A helical minibinder on the strands of a Sporichthya ester cyclase

The surface covered by the binder was a stretch of β-strands on an ester cyclase from Sporichthya, where nonpolar side chains lay among charged ones. The binder, a chain of 69 residues, met it mainly with its first two helices. All structures and outcomes here came from computer prediction, with no experimental confirmation.

Target sequence, possibly one domain of the protein: MSENVAAVEAALECLNKGDLDGYMALYSADAQFVGYPADVPANVAGVKAFYAGLLAGIPDLDVEAIDIFAAGARVVVRFAITGHHEGELLGAARTGHAISFEGLSILYFQDGKVAHRVTRSDENALLVQIGIIPTPSSTSG

Starting binder sequence: SSDEAQREFQRRLEEILDKLDEVIEADNGNADSEEIQELMEELLLLLEMNRENPEGNESFFAIFRREEQ

Folding the sequences together gives this model.
């Protein structure tokens, strides 16, 4: 097990307990972020606020590392996020709907901390699930 | 063999990531590069093949089509 993989797994355990400070300790203070929504400042403070919003909107948020692999100082994580929409999220009032979406990230380690993260996630699935955009099927009744 | 398959997976993983590193460096971290998008799709496919994922997984394309759809 790579020490970097172990660090990512430990950080995800913190996030799954709602310990956002413990999760954010994975990142260096000047970490750069790529692939977050355009209205999220691409820095530690902006990303922390984004996750605080997720936790407020999805109090039972759980992140599972479906795939996690090290390649030198890089860690690749394919993740699944689950929970229920029980608080305000992205401007949408709680719906009680189940949340389930996946993403892919590359985490670039330097000196034991993540200095750069490149991510893509299925944010459209989230937006459908919380009712911001319509479902693709007309039979979703 | 199983060991040979895992070495090939690791080699392909590193190859894709090395290409990503080069593109990110050349573009000054431009998140919306079509080249980054294509490499991230290639990476996801590699991970899915390593796990023998179900065919016709539409969520794969939804992950990478946030701007074009």

Each candidate carried a set of swaps in the binder and was compared with the incumbent, the best design up to that point.

Leu20→Val/Ile36→Leu scored above the starting design and became the incumbent. The binder's Val20 kept leucine's contact with the target's Ile106. Ile36 had only grazed the target's Arg120, whereas Leu36, branching farther from the backbone, settled against the target's Val118. That nonpolar pairing may have helped, although neither swap was tested alone.

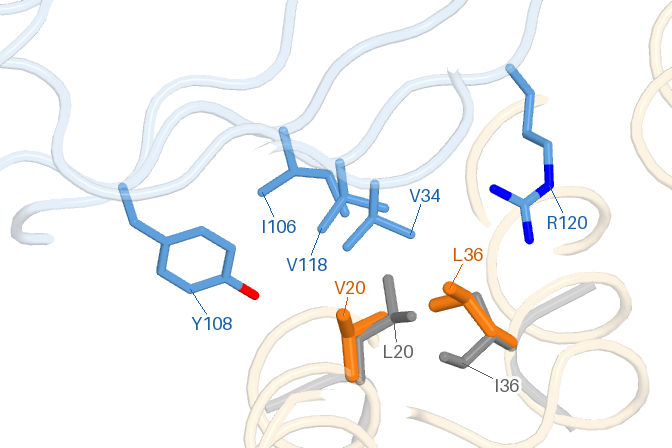
Leu20→Val/Ile36→Leu near the target's Ile106, Val118 and Arg120, with old side chains gray, new ones orange and target residues blue. Each close-up shows one of several predicted models, with close polar atoms joined by dashes; the text goes by what most predictions agree on, which may be fewer bonds.

Leu13→Trp/Arg66→Asn/Gln69→Tyr scored far below the incumbent. Leu13 had rested on the target's Ala71; tryptophan lay on the target's Phe69 instead, and the binder shifted. Its Phe9 lost Phe69, and its Leu43 lost the target's Val76. Neither of the other new residues held a steady contact, so crowding by the large indole was a plausible cause.

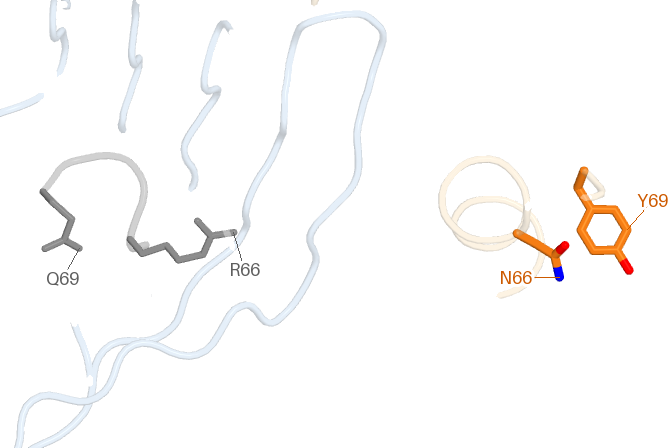
Arg66→Asn/Gln69→Tyr, with the old binder laid onto the new pose and no target residue close enough to draw.

With Leu13→Phe/Arg66→Gln, the candidate scored below the incumbent. The new ring reached the target's Phe69 and Val76, while Gln66 gave up arginine's glancing contacts. Again the pose moved, pulling the binder's Phe9 off Phe69 and its Leu43 off the target's Val76 and Ile106. An aromatic residue at position 13 seemed to gain contacts at its neighbours' expense.

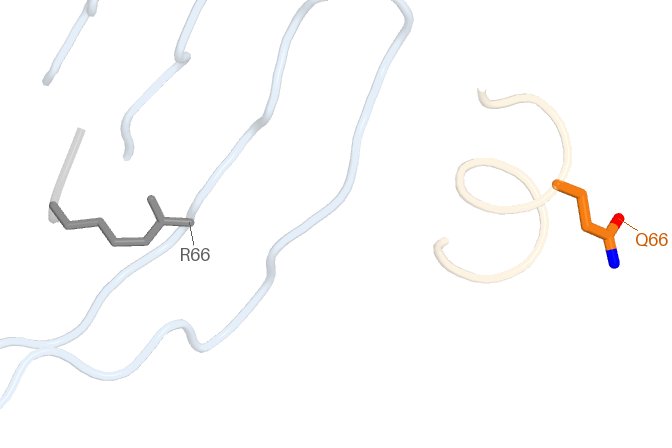
Arg66→Gln, with the old binder laid onto the new pose and no target residue within drawing range.

Met40→Tyr/Arg66→Asn scored about level with the incumbent, which stayed. Tyrosine covered the same target residues as methionine, Leu104, Ile106, Val118 and Arg120, and added a hydrogen bond to the backbone of Val118. The binder's Leu36 lost its hold on Val118, perhaps cancelling the gain. The result also suggested that Asn66 was tolerable.

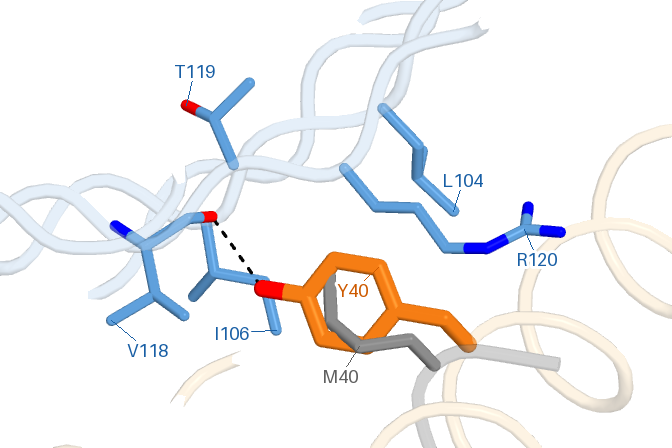
Met40→Tyr among the target's Leu104, Ile106, Val118 and Arg120.

The pair Met40→Val/Arg66→Gln scored below the incumbent. Valine retained only the target's Arg120, leaving Leu104, Ile106 and Val118 out of reach, and Gln66 again had no steady partner. The short side chain probably left this nonpolar patch underfilled.

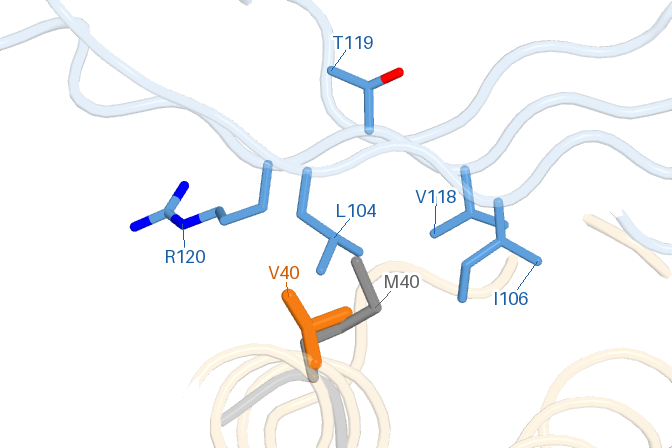
Met40→Val beside the target's Leu104, Ile106, Val118 and Arg120.

Val20→Leu/Met40→His scored well below the incumbent, by a large margin. Leu20 still touched the target's Ile106, and histidine met the same residues as methionine. Elsewhere, the binder's Leu43 lost the target's Val76, and its Arg51 lost a hydrogen bond to the backbone of the target's Ile66. Burying a polar imidazole may have been costly, but the return to Leu20 could also have contributed.

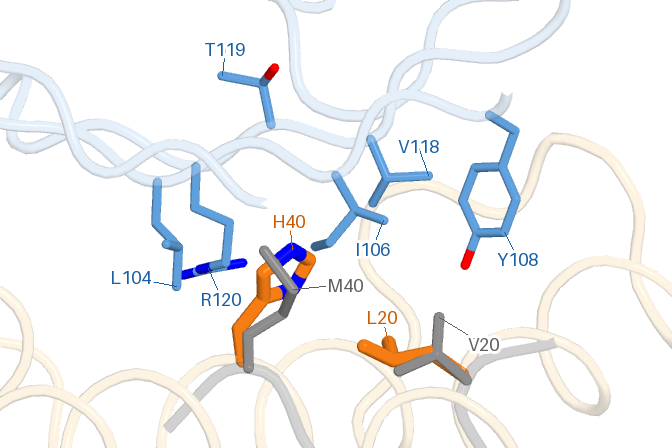
Val20→Leu/Met40→His near the target's Leu104, Ile106 and Val118.

Met40→Lys/Arg51→Glu/Glu58→Lys came out far below the incumbent. The prediction could not place this binder reliably, so only the old contacts offered clues. Lys40 would have brought a charge onto the nonpolar patch beside the target's Arg120, and Glu51 would have turned a salt bridge with the target's Asp67 into repulsion. Glu58 had held no steady contact.

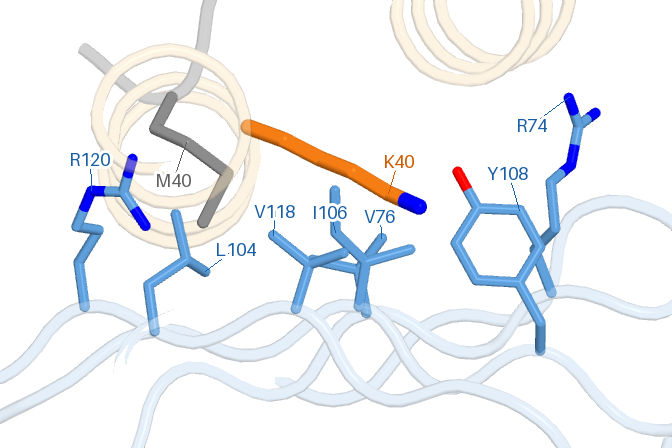
Met40→Lys laid onto the earlier design's pose, near the target's Leu104, Ile106, Val118 and Arg120.

The candidate with Leu17→Ser/Glu58→Lys scored below the incumbent. Leucine had spanned the target's Arg74, Val76 and Ile106; serine lost Val76, though its backbone hydrogen-bonded to the target's Tyr108. The binder's Asp21 also lost its salt bridge to Arg74 and its hydrogen bond to Tyr108. Since Lys58 merely brushed the target's Arg78, the loss of nonpolar bulk at position 17 was the likelier explanation.

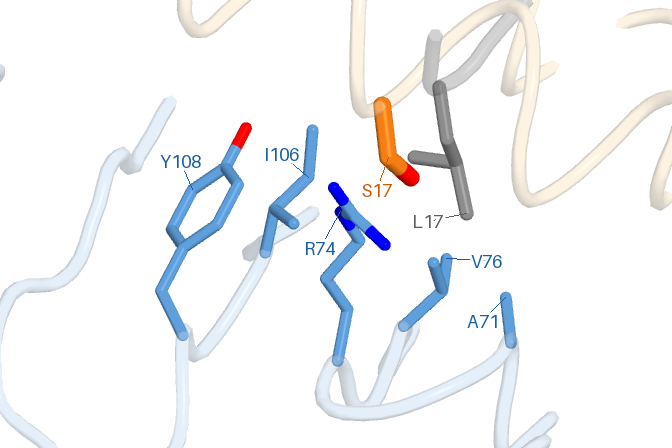
Leu17→Ser beside the target's Arg74, Val76, Ile106 and Tyr108.

For Phe9→Leu/Leu13→Phe/Ile63→Val, the score fell below the incumbent's. Leu9 no longer reached the target's Phe69, which Phe13 took over, and Val63 lost the target's Ser121. The pose shifted, separating the binder's Leu17 and Leu43 from the target's Val76. Shrinking residue 9 apparently did not make enough room for a ring at position 13.

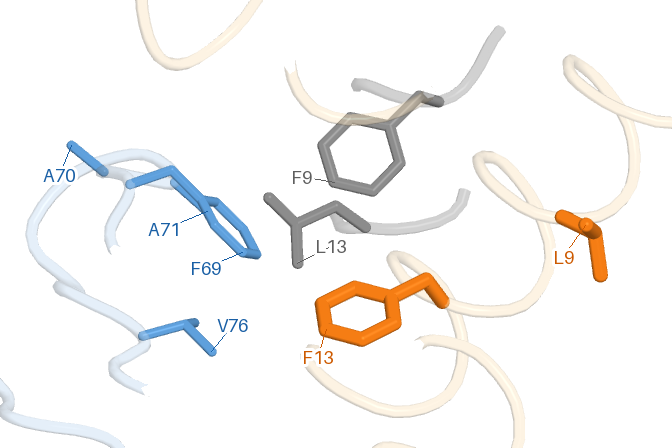
Phe9→Leu/Leu13→Phe near the target's Phe69, Ala71 and Val76.

Ile24→Leu/Asn30→Thr/Leu47→Val scored above the incumbent and replaced it. Leu24 kept isoleucine's contacts with the target's Tyr108, His116 and Val118, while Thr30 newly grazed the target's Gln32 and Val34. Val47 retained the target's Asp67 and Phe69 and added Arg78, and the binder's Asp32 came to rest on Val34. These small adjustments may have improved the fit, but their shares could not be separated.

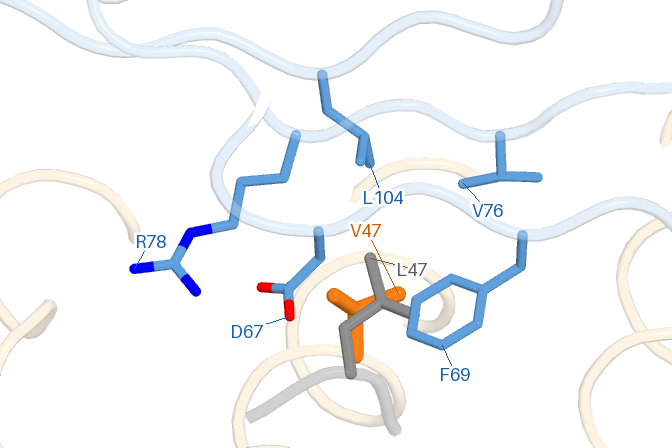
Leu47→Val among the target's Asp67, Phe69 and Arg78.

Asn28→Gln/Arg51→Lys/Phe64→Leu scored on a par with the incumbent and was set aside. Lysine preserved both the salt bridge to the target's Asp67 and the hydrogen bond to the backbone of its Ile66, as suited another long, positive side chain. Gln28 remained peripheral. Leu64 lost the target's Arg120 and Ser121, suggesting that this contact from the third helix mattered little.

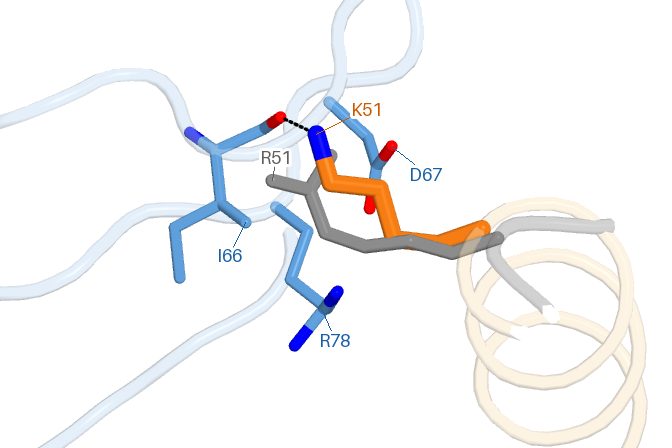
Arg51→Lys beside the target's Ile66, Asp67 and Arg78.

Asp32→Glu/Leu43→Met/Leu44→Phe scored neither clearly above nor below the incumbent, and was not kept. Met43 covered the target's Val76, Leu104 and Ile106 as leucine had, and Phe44 extended from the target's Arg78 to Leu104. However, Glu32 lost aspartate's salt bridge to the target's Arg120, and the binder's Gln37 lost its hydrogen bond there. Extra packing may have balanced the polar losses.

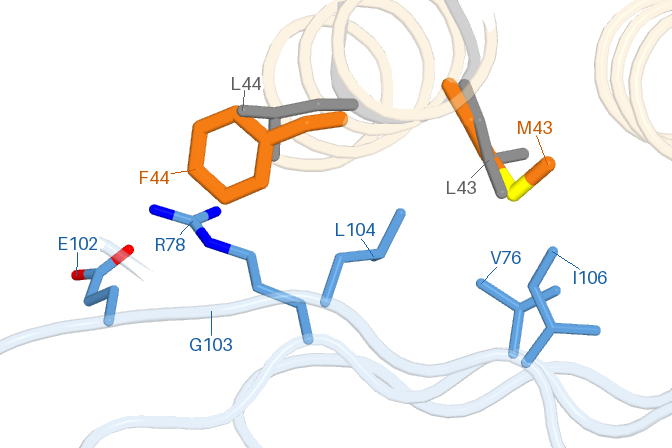
Leu43→Met/Leu44→Phe over the target's Val76, Arg78, Leu104 and Ile106.

Gln10→Phe/Ala31→Lys/Glu41→Asp scored above the incumbent, and all three swaps were carried forward. Gln10 had only skimmed the target's Ala70 and Ala71, whereas phenylalanine lay against its Phe69. Asp41 formed a salt bridge with the target's Arg120 that glutamate had not, while the binder's Asp32 and Gln37 gave up their polar bonds to it. Lys31 stayed marginal. Either the aromatic pairing or the relocated salt bridge could have supplied the gain.

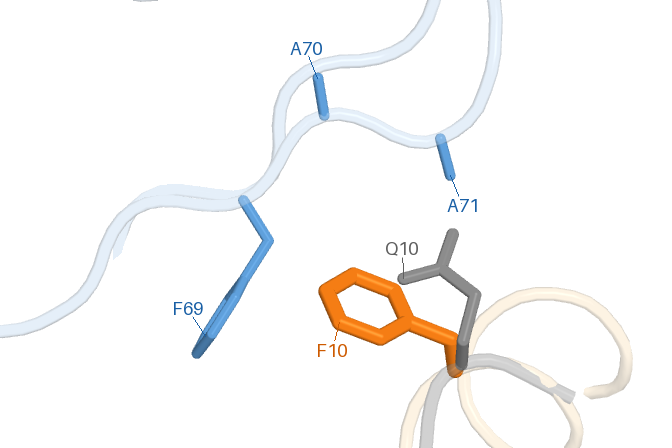
Gln10→Phe next to the target's Phe69, Ala70 and Ala71.

Phe10→Leu/Leu43→Pro/Leu44→His scored far below the new incumbent. No dependable pose emerged. The swaps removed a ring from the target's Phe69 and leucines from its Val76, Arg78, Leu104 and Ile106. Proline, which cannot donate a backbone hydrogen bond, may also have bent the binder's second helix.

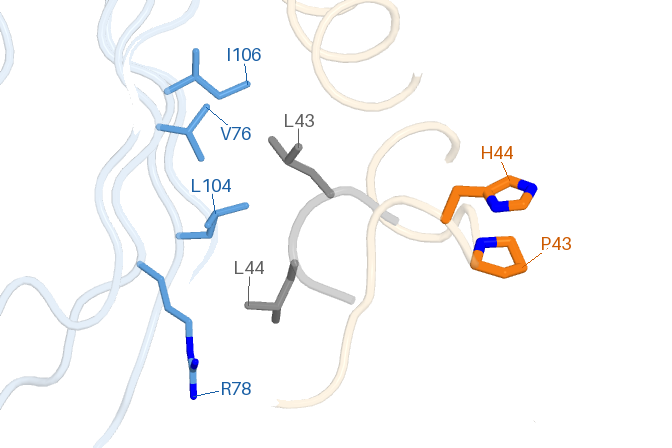
Leu43→Pro/Leu44→His laid onto the earlier design's pose, near the target's Val76, Arg78, Leu104 and Ile106.

With Leu36→Phe/Asp41→Trp, the score dropped far below the incumbent's. Phe36 still touched the target's Val118, but Trp41 found no steady partner and the salt bridge to the target's Arg120 vanished. The binder's Gly29 lost a backbone hydrogen bond to the target's His116, and its Asp32 left the target's Val34. Because earlier designs had managed without a bridge from position 41, added bulk probably contributed too.

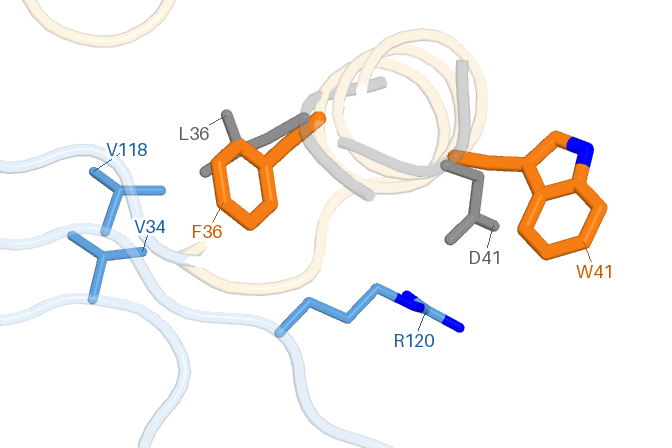
Leu36→Phe/Asp41→Trp near the target's Val34, Val118 and Arg120.

Asp32→Asn/Gly56→Ile scored about the same as the incumbent, which remained. Asn32 stayed on the target's Val34, Ile56 had no lasting contact, and the binder's Gln37 regained its hydrogen bond to the target's Arg120. With Asp41 supplying the salt bridge, the charge at position 32 appeared dispensable.

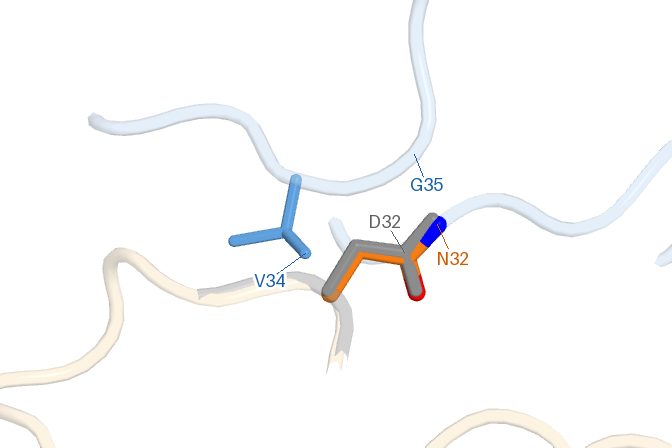
Asp32→Asn beside the target's Val34 and Gly35.

Phe10→Trp/Asn50→His/Arg51→His scored roughly even with the incumbent and was not adopted. Trp10 spread from the target's Phe69 onto Ala70 and Ala71, and His50 pressed on Phe69, which asparagine had scarcely reached. His51 hydrogen-bonded to the target's Asp67 but lost the salt bridge and the bond to the target's Ile66. Broader packing may have offset the weaker polar pairing.

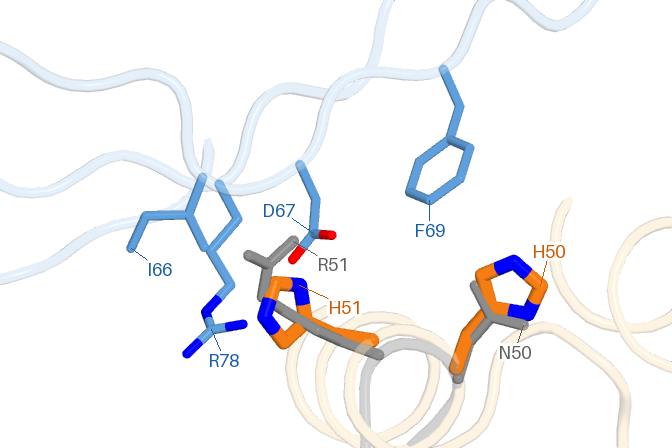
Asn50→His/Arg51→His near the target's Ile66, Asp67, Phe69 and Arg78.

The best design overall therefore carried Gln10→Phe/Leu20→Val/Ile24→Leu/Asn30→Thr/Ala31→Lys/Ile36→Leu/Glu41→Asp/Leu47→Val. It scored far above the starting design, and its interface was predicted with confidence.

Final binder sequence: SSDEAQREFFRRLEEILDKVDEVLEADNGTKDSEELQELMDELLLLVEMNRENPEGNESFFAIFRREEQ

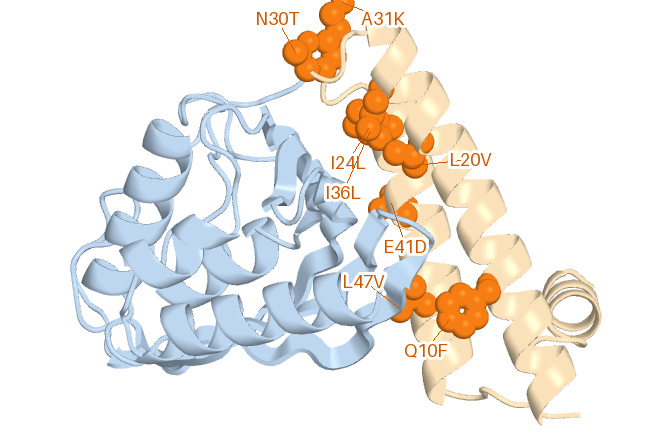
The whole final complex, with the target pale blue, the binder pale orange and side chains that differ from the start as orange spheres.

The predictions favored a well-filled nonpolar centre, with the binder's Leu17, Val20, Leu24, Leu36, Met40 and Leu43 covering the target's Val76, Leu104, Ile106, Tyr108 and Val118. Position 40 seemed to need length and a largely nonpolar body, as in methionine or tyrosine. The target's Phe69 was well served by rings at binder positions 9 and 10 and by Val47. Around the rim, the favored design paired opposite charges: the binder's Asp18 and Asp21 with the target's Arg74, Asp41 with the target's Arg120, and Arg51, for which lysine could stand in, with the target's Asp67.

The features to avoid, each inferred from combined swaps, were rings at binder position 13, serine at 17, short or strongly polar side chains at 40, proline in the second helix, an acid at 51, and bulky aromatics at 36 and 41 together.